Nanobody design against an ArsR family transcriptional regulator from Pedobacter

The most distinctive residue of this site is a tyrosine on one of the target's helices, ringed by framework and CDR3 residues of the starting nanobody. The target is an ArsR family transcriptional regulator from Pedobacter, and the sequence shown may be just one domain of it. All structures and outcomes here are model predictions, and none is an experimental measurement.

Target sequence: MEVNTRDYAPIEKQLAKFMRVLAHPARMAIMIRLARKESCTEGVINDLPIEESSVAKHLKALEVAGLIKGNTSNLRSRYCINWYAFWISLNNLICYLTVF

Starting nanobody: QVQLQESGGGLVQPGGSLRLSCAASGDTDSINGVGWYRQAPGHQRELVAVKNSGGRTDYTESVKGRFTISRDNARKMVYLQMNSLKPEDTAVYYCNAAVFDNESEEFVIKEYWGQGTQVTVSS

Backbone model:
Amino acid sequence: MEVNTRDYAPIEKQLAKFMRVLAHPARMAIMIRLARKESCTEGVINDLPIEESSVAKHLKALEVAGLIKGNTSNLRSRYCINWYAFWISLNNLICYLTVF
Amino acid sequence: QVQLQESGGGLVQPGGSLRLSCAASGDTDSINGVGWYRQAPGHQRELVAVKNSGGRTDYTESVKGRFTISRDNARKMVYLQMNSLKPEDTAVYYCNAAVFDNESEEFVIKEYWGQGTQVTVSS
């Protein structure tokens, strides 16, 4: 049954999931704004063109993914990019898609 | 789950060298990146070196040219070669592994830490 003898390689699944978590304009906008402020900022919600309730789910999705750190119960708190996790994930994508 | 254990720390004079080792056990095939952090008393833990699964590396500016991170997947070891050590390199050094959660349908990366090993560079 649930025996799966033909499945995608772990790296294929991982890279697809990485691309999917960032494949939303709101999440990309959050990441870009955080990157401008030395990876951390308060009040990121103030600059976004979407409703507060929608921002909360995007911040939570990024936090659960391990790509940002912060208190997602408080939309006005300080949020920071997890550069270690993001660097690893981005460079895995680059390594597998661009060379050799 | 991944477990990490550092070793190789000690007391060394300025200009000296040390090689830190980090033994990984558990689900090591799921490790997608490794890193070394350090923490001096009264300071925040800072990233020193990182290496992804594809072999790319990066270092904090203060250690570039002096430190080298490497990984031996067959032996399940991560290393940090530290050359030309300075008193400001004195810290507890921590090994870190970044592991993708393959059970989740969503992207989730988790970090696992060792217990740390003390490096002291005498003035």

Numbering runs sequentially along each chain, with no antibody scheme. The tyrosine is target Y84. Nearby, the nanobody's CDR2 lies along target W87 to C95, while CDR3 reaches target Q14 to V21 and A65 to L67. Each design makes one replacement in the nanobody and is compared with the current lead, initially the starting sequence.

The first design is V108Y in CDR3, where valine only grazes target V64 and A65. Predicted affinity falls. Tyrosine packs against target A65 and nanobody F100 picks up contacts, but nanobody I109 leaves target G66. The large ring may suit this spot less well than a compact, nonpolar side chain.

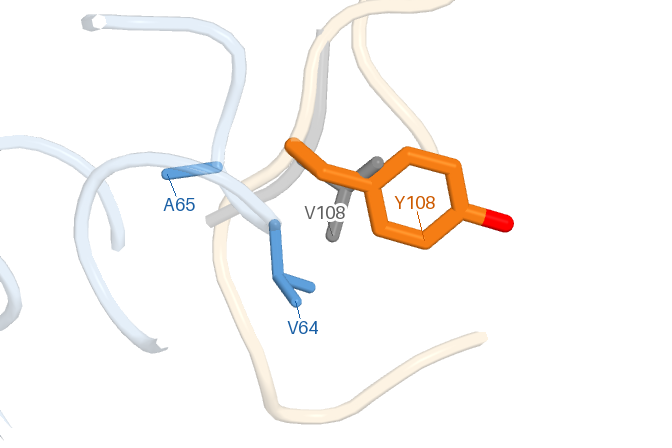
V108Y beside target V64 and A65, with the old side chain gray, the new one orange and target residues blue. The close-ups each come from a single predicted structure, whose polar contacts are dashed; the text goes by what most predictions agree on, which may be fewer bonds.

F107I changes a CDR3 phenylalanine that rests on target K17, F18, V21 and L67. The replacement is predicted to weaken binding, and the complex cannot be modelled with confidence. Isoleucine is also hydrophobic, so the patch probably needs the ring's breadth as well.

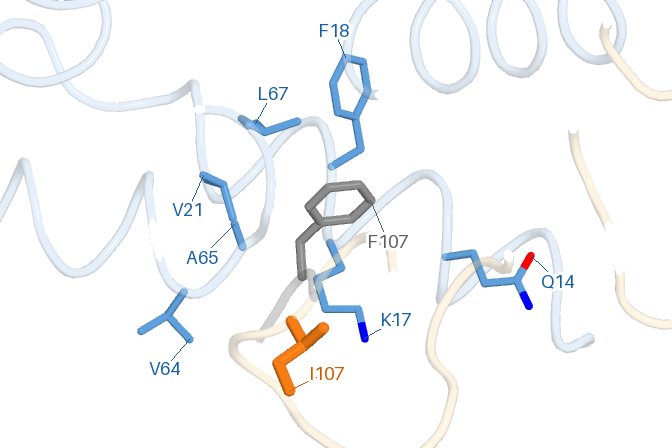
F107I with target K17, F18, V21 and L67.

Next is N96F in CDR3. The asparagine packs against target Y84 and hydrogen bonds to it through both backbone and side chain. Predicted affinity falls sharply, and no reliable placement emerges. Phenylalanine cannot make the side-chain bond and likely crowds the tyrosine.

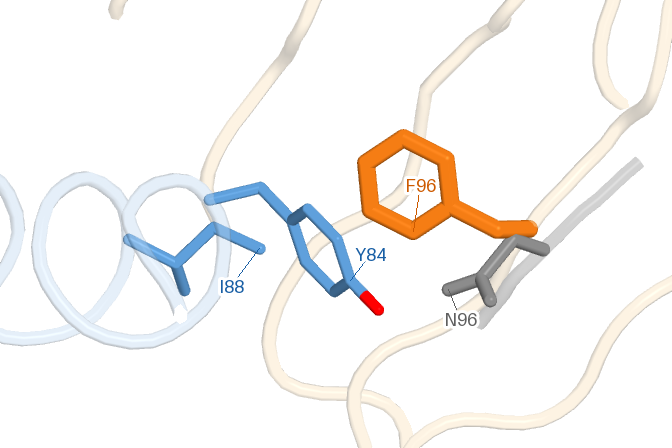
N96F near target Y84 and I88.

A98M lengthens another CDR3 residue lying against target Y84. Predicted affinity is essentially unchanged, so alanine stays. Methionine keeps that contact and reaches target A85 and I88. There seems to be room here, but extra contact does not automatically pay.

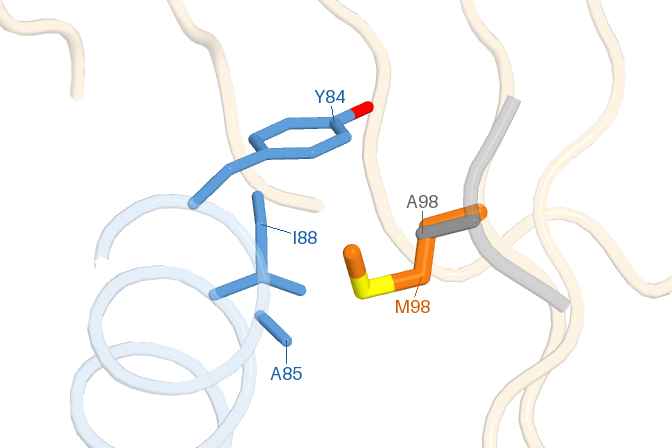
A98M with target Y84, A85 and I88.

F107T puts a small polar residue in place of the ring covering target K17, F18, V21 and L67. This is computed to be unfavorable. Threonine bonds to the backbone of target V64, and its own backbone bonds to target K17, but the packing is gone and CDR2 loses some contacts. The new bonds apparently cannot replace the buried nonpolar surface.

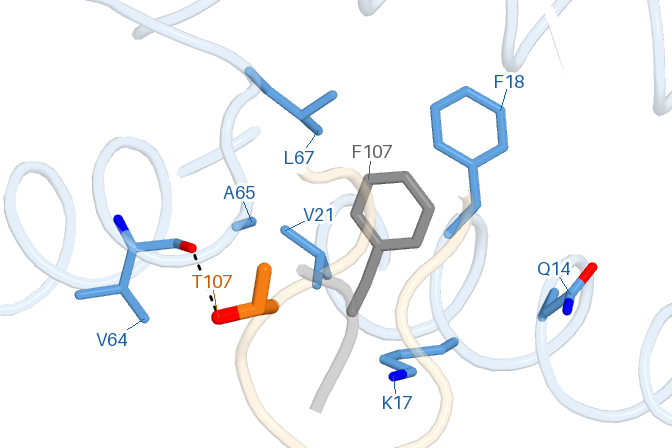
F107T among target K17, F18, V21, V64 and L67.

In CDR2, R56Q replaces an arginine that lies along target W87, N91 and C95 and hydrogen bonds to N91. Predicted binding barely moves, and arginine is retained. Glutamine gives up target C95 but keeps the rest, suggesting that the positive charge is dispensable.

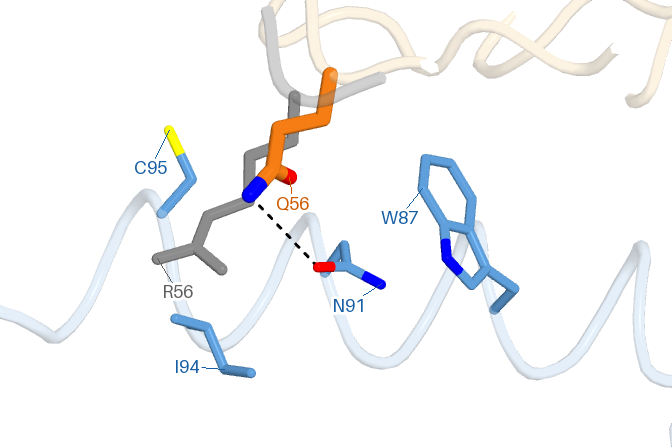
R56Q beside target W87, N91 and C95.

G33E adds a side chain in CDR1, where glycine just brushes target Y84 and I88. It is computed to be strongly unfavorable, with no trustworthy model of the complex. Glutamate probably forces bulk and charge into a tight, largely nonpolar space.

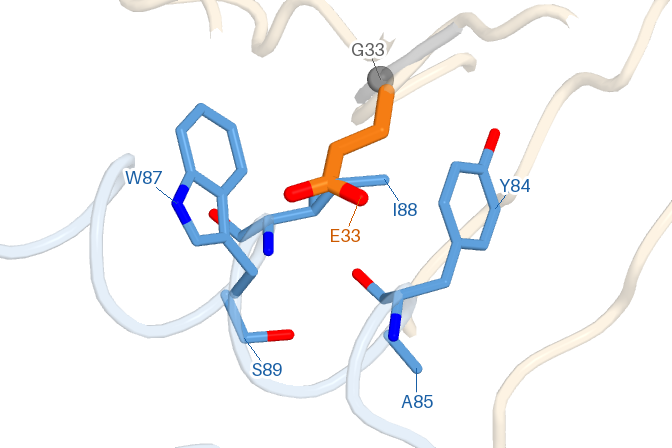
G33E laid onto the earlier design's pose, with target Y84, W87 and I88.

F107H exchanges the phenyl ring on target K17, F18, V21 and L67 for imidazole. Predicted affinity falls, and the nanobody's placement is uncertain. Histidine is aromatic but smaller and more polar. Together with isoleucine and threonine, it suggests that the patch wants a ring that is both broad and hydrophobic.

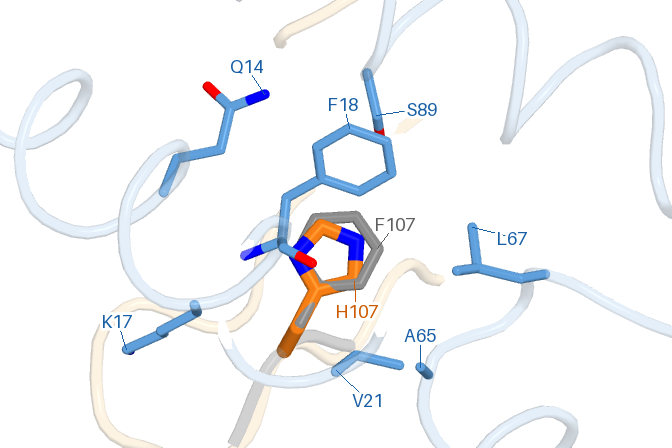
F107H with target K17, F18, V21 and L67.

G35P alters a CDR1 glycine whose backbone hydrogen bonds to target Y84. The replacement is predicted to weaken binding greatly, and no dependable complex results. Proline lacks a backbone NH and restricts the chain's shape, either of which could disrupt the fit around the tyrosine.

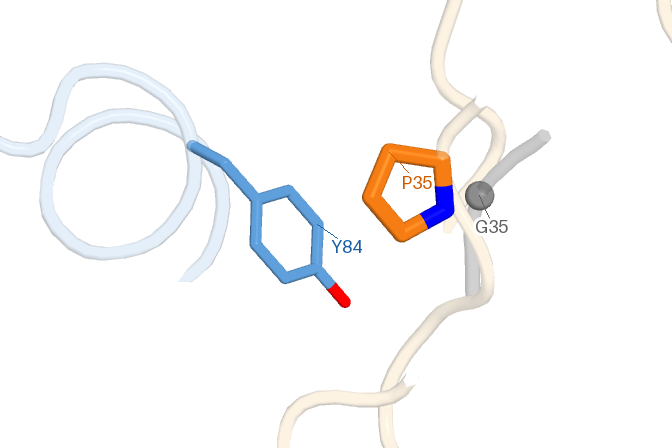
G35P next to target Y84.

G54M gives a side chain to a CDR2 glycine that scarcely meets target N92 and C95. Predicted affinity rises, and this design becomes the current lead. Methionine settles against target C95 and Y96. Its flexible, nonpolar chain likely covers sulfur and aromatic surface that glycine leaves bare.

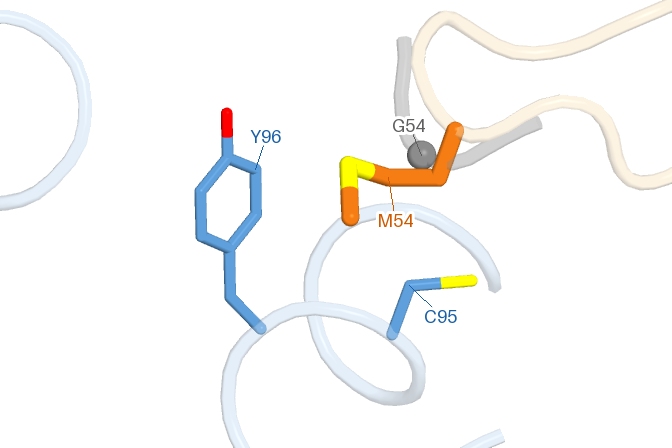
G54M with target C95 and Y96.

N52G removes a CDR2 side chain that packs against target W87 and hydrogen bonds to target N92 and the backbone of target N91. The computed effect is negligible, and asparagine stays. Glycine makes no lasting contact, so those bonds may contribute little on balance, perhaps because water can satisfy the same groups.

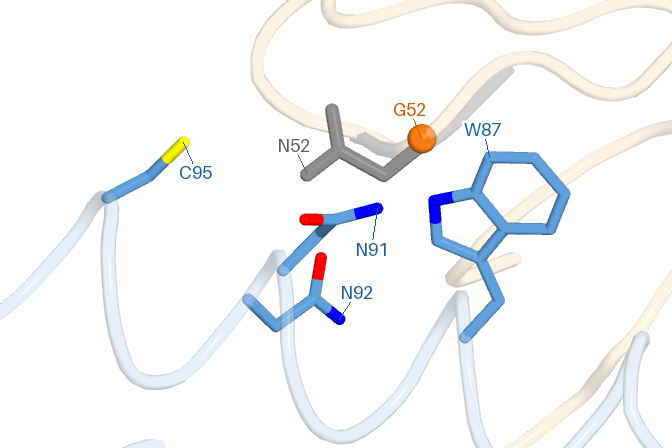
N52G near target W87, N91 and N92.

S104Q changes a CDR3 serine that bonds to target K17 through its backbone. Predicted affinity holds steady, and the replacement is not carried forward. Glutamine makes the same backbone bond, which plausibly explains why the side chain matters so little.

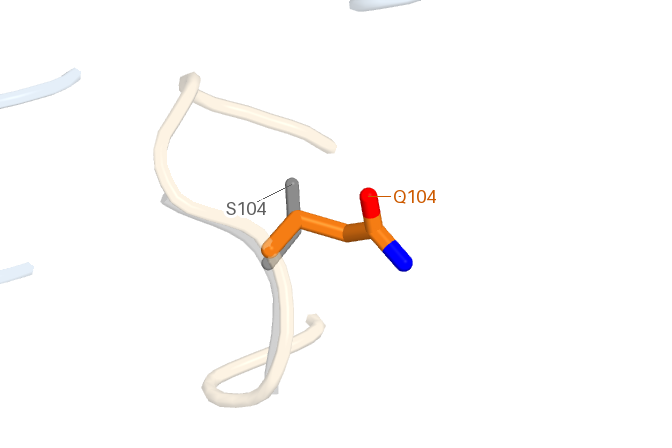
S104Q, with no target residue close enough to be drawn.

V108T swaps a methyl for a hydroxyl on the valine skimming target V64 and A65. The result is computed to be unfavorable. Threonine touches those residues just as lightly, and nanobody I109 leaves target G66, as it does with tyrosine here. Direct contacts explain little, though valine may help hold the loop's shape.

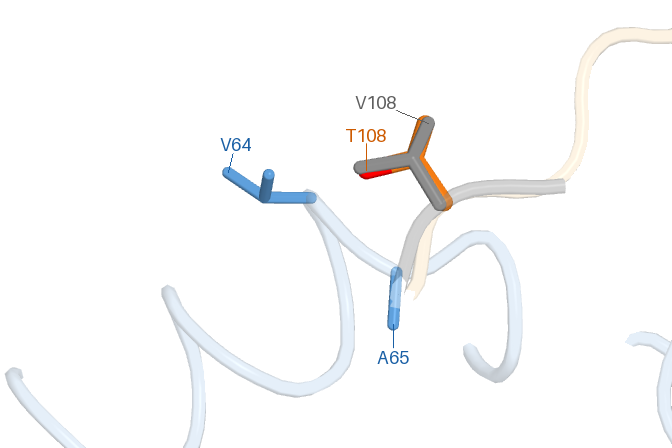
V108T beside target V64 and A65.

N102D turns a CDR3 amide, hydrogen bonded to target Q14, into an acid. It is predicted to strengthen binding and joins M54 in the current lead. Aspartate keeps the bond, while nanobody F100 gains target I88 and nanobody N32 gains a backbone bond to target N92. Attraction to nearby target K17 is conceivable, but no salt bridge appears and the cause is unclear.

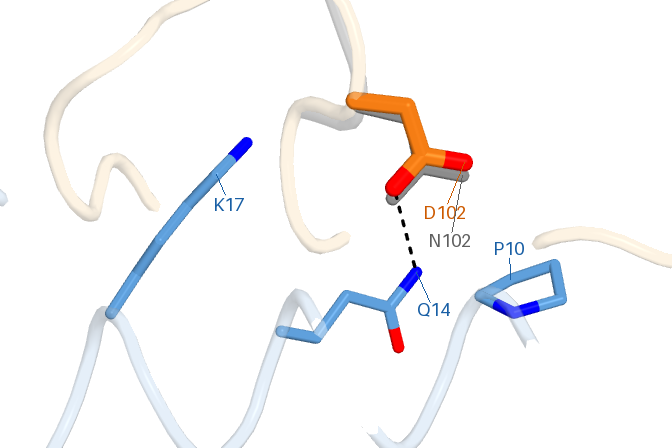
N102D with target P10, Q14 and K17.

M54G takes away the methionine resting on target C95 and Y96, this time with D102 present. Predicted affinity falls steeply, so methionine stays. Glycine retains only a faint touch on target C95. The reversal supports the inference that covering this patch is valuable.

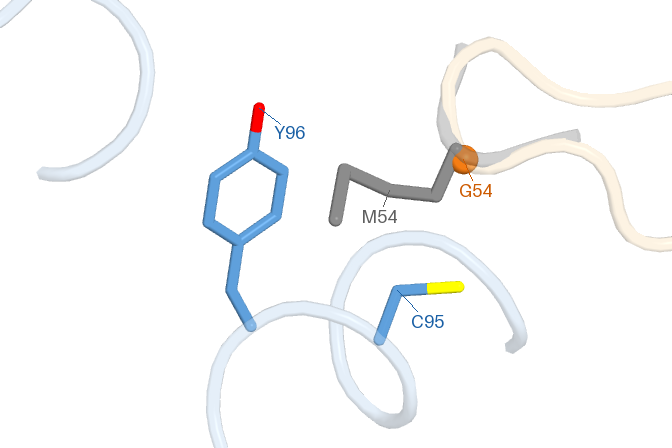
M54G beside target C95 and Y96.

D102Q replaces the aspartate bonded to target Q14 with a longer, neutral residue. Predicted binding is about the same, and aspartate is kept. Glutamine loses the bond and only grazes target K17, so neither that bond nor the negative charge seems essential.

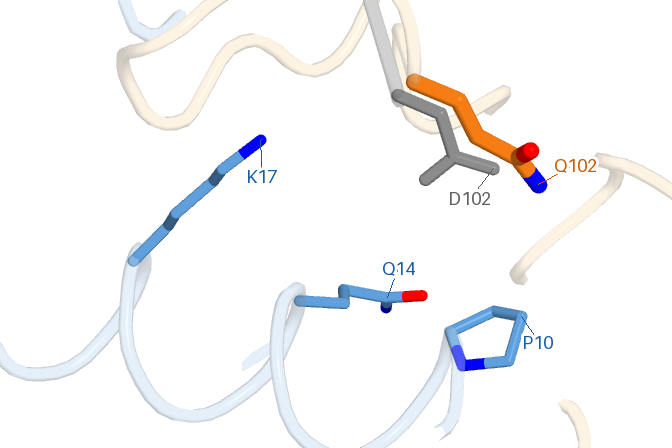
D102Q near target P10, Q14 and K17.

N52Q adds a methylene to the asparagine contacting target W87, N91 and N92. This is computed to be highly unfavorable. Glutamine packs on target I88 and bonds to its backbone and to target N91, while nanobody V50 loses I88 and nanobody R56 loses its N91 bond. Since glycine is tolerated here, the likely problem is a longer side chain displacing its neighbors.

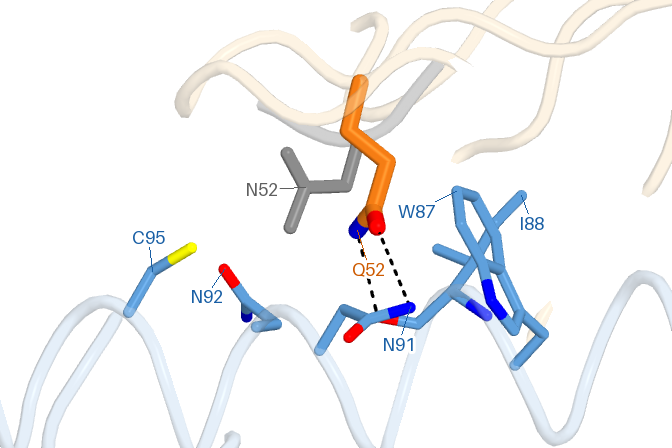
N52Q among target W87, I88, N91 and N92.

I109V trims a CDR3 isoleucine that packs against target A85 and shares a backbone-to-backbone hydrogen bond with target A65. Predicted affinity rises, and valine enters the current lead. Both contacts persist, and nanobody F107 now also reaches target S89. The smaller side chain may let the loop sit closer.

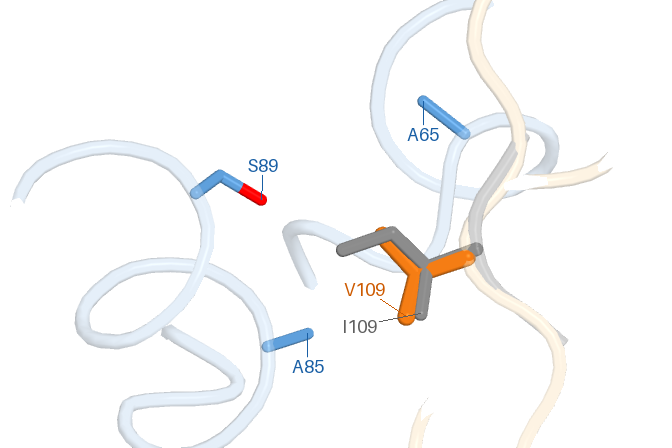
I109V with target A65, A85 and S89.

D102E lengthens the acid that bonds to target Q14. The change is computed to be neutral, leaving aspartate in place. Glutamate only brushes target P10, Q14 and K17, while the backbone of nanobody D101 takes up a bond to Q14. This position appears to accept several polar residues.

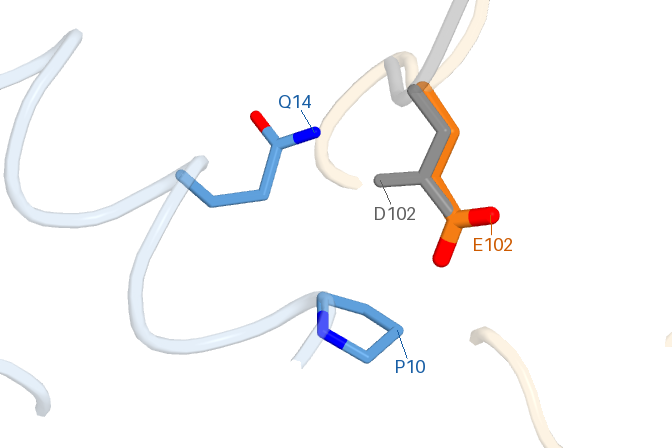
D102E beside target P10 and Q14.

The best design overall carries G54M, N102D and I109V. Its predicted affinity is far higher than that of the starting nanobody, and its interface is modelled with confidence.

Final nanobody: QVQLQESGGGLVQPGGSLRLSCAASGDTDSINGVGWYRQAPGHQRELVAVKNSMGRTDYTESVKGRFTISRDNARKMVYLQMNSLKPEDTAVYYCNAAVFDDESEEFVVKEYWGQGTQVTVSS

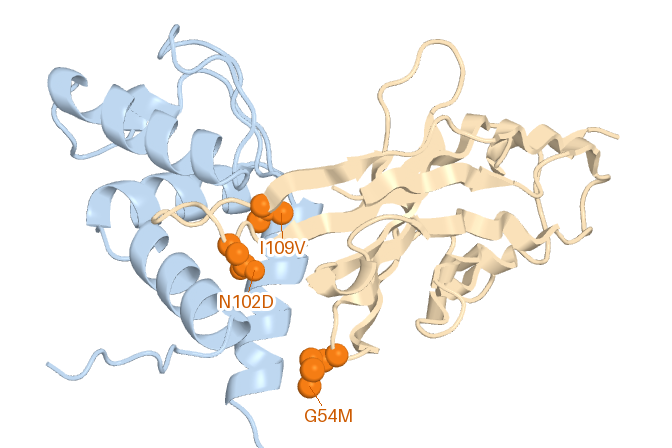
The whole final complex, with the target pale blue, the nanobody pale orange and side chains that differ from the start as orange spheres.

For this target, the predictions favor a close fit around target Y84, supplied by nanobody G35, Y37, L47, N96, A98 and E111. They favor keeping the glycines at nanobody 33 and 35 and the small polar asparagine at 96. Glutamate, proline and phenylalanine, respectively, carry large computed penalties there.

The predictions also favor covering the target's nonpolar patches. Target F18, V21 and L67, along with the stem of K17, want a broad hydrophobic ring like nanobody F107, and target C95 and Y96 want a nonpolar side chain like nanobody M54. Near target A65 and A85, compact valines do best among the residues tried at nanobody 108 and 109.

Nanobody 56, 98 and 104 tolerate the replacements tried, and at 102 aspartate comes out ahead of asparagine, with glutamine and glutamate about level with aspartate. Along target W87 to N92, the predictions favor keeping nanobody 52 no larger than asparagine. The moves to avoid are crowding these snug positions and trading nonpolar packing for extra hydrogen bonds.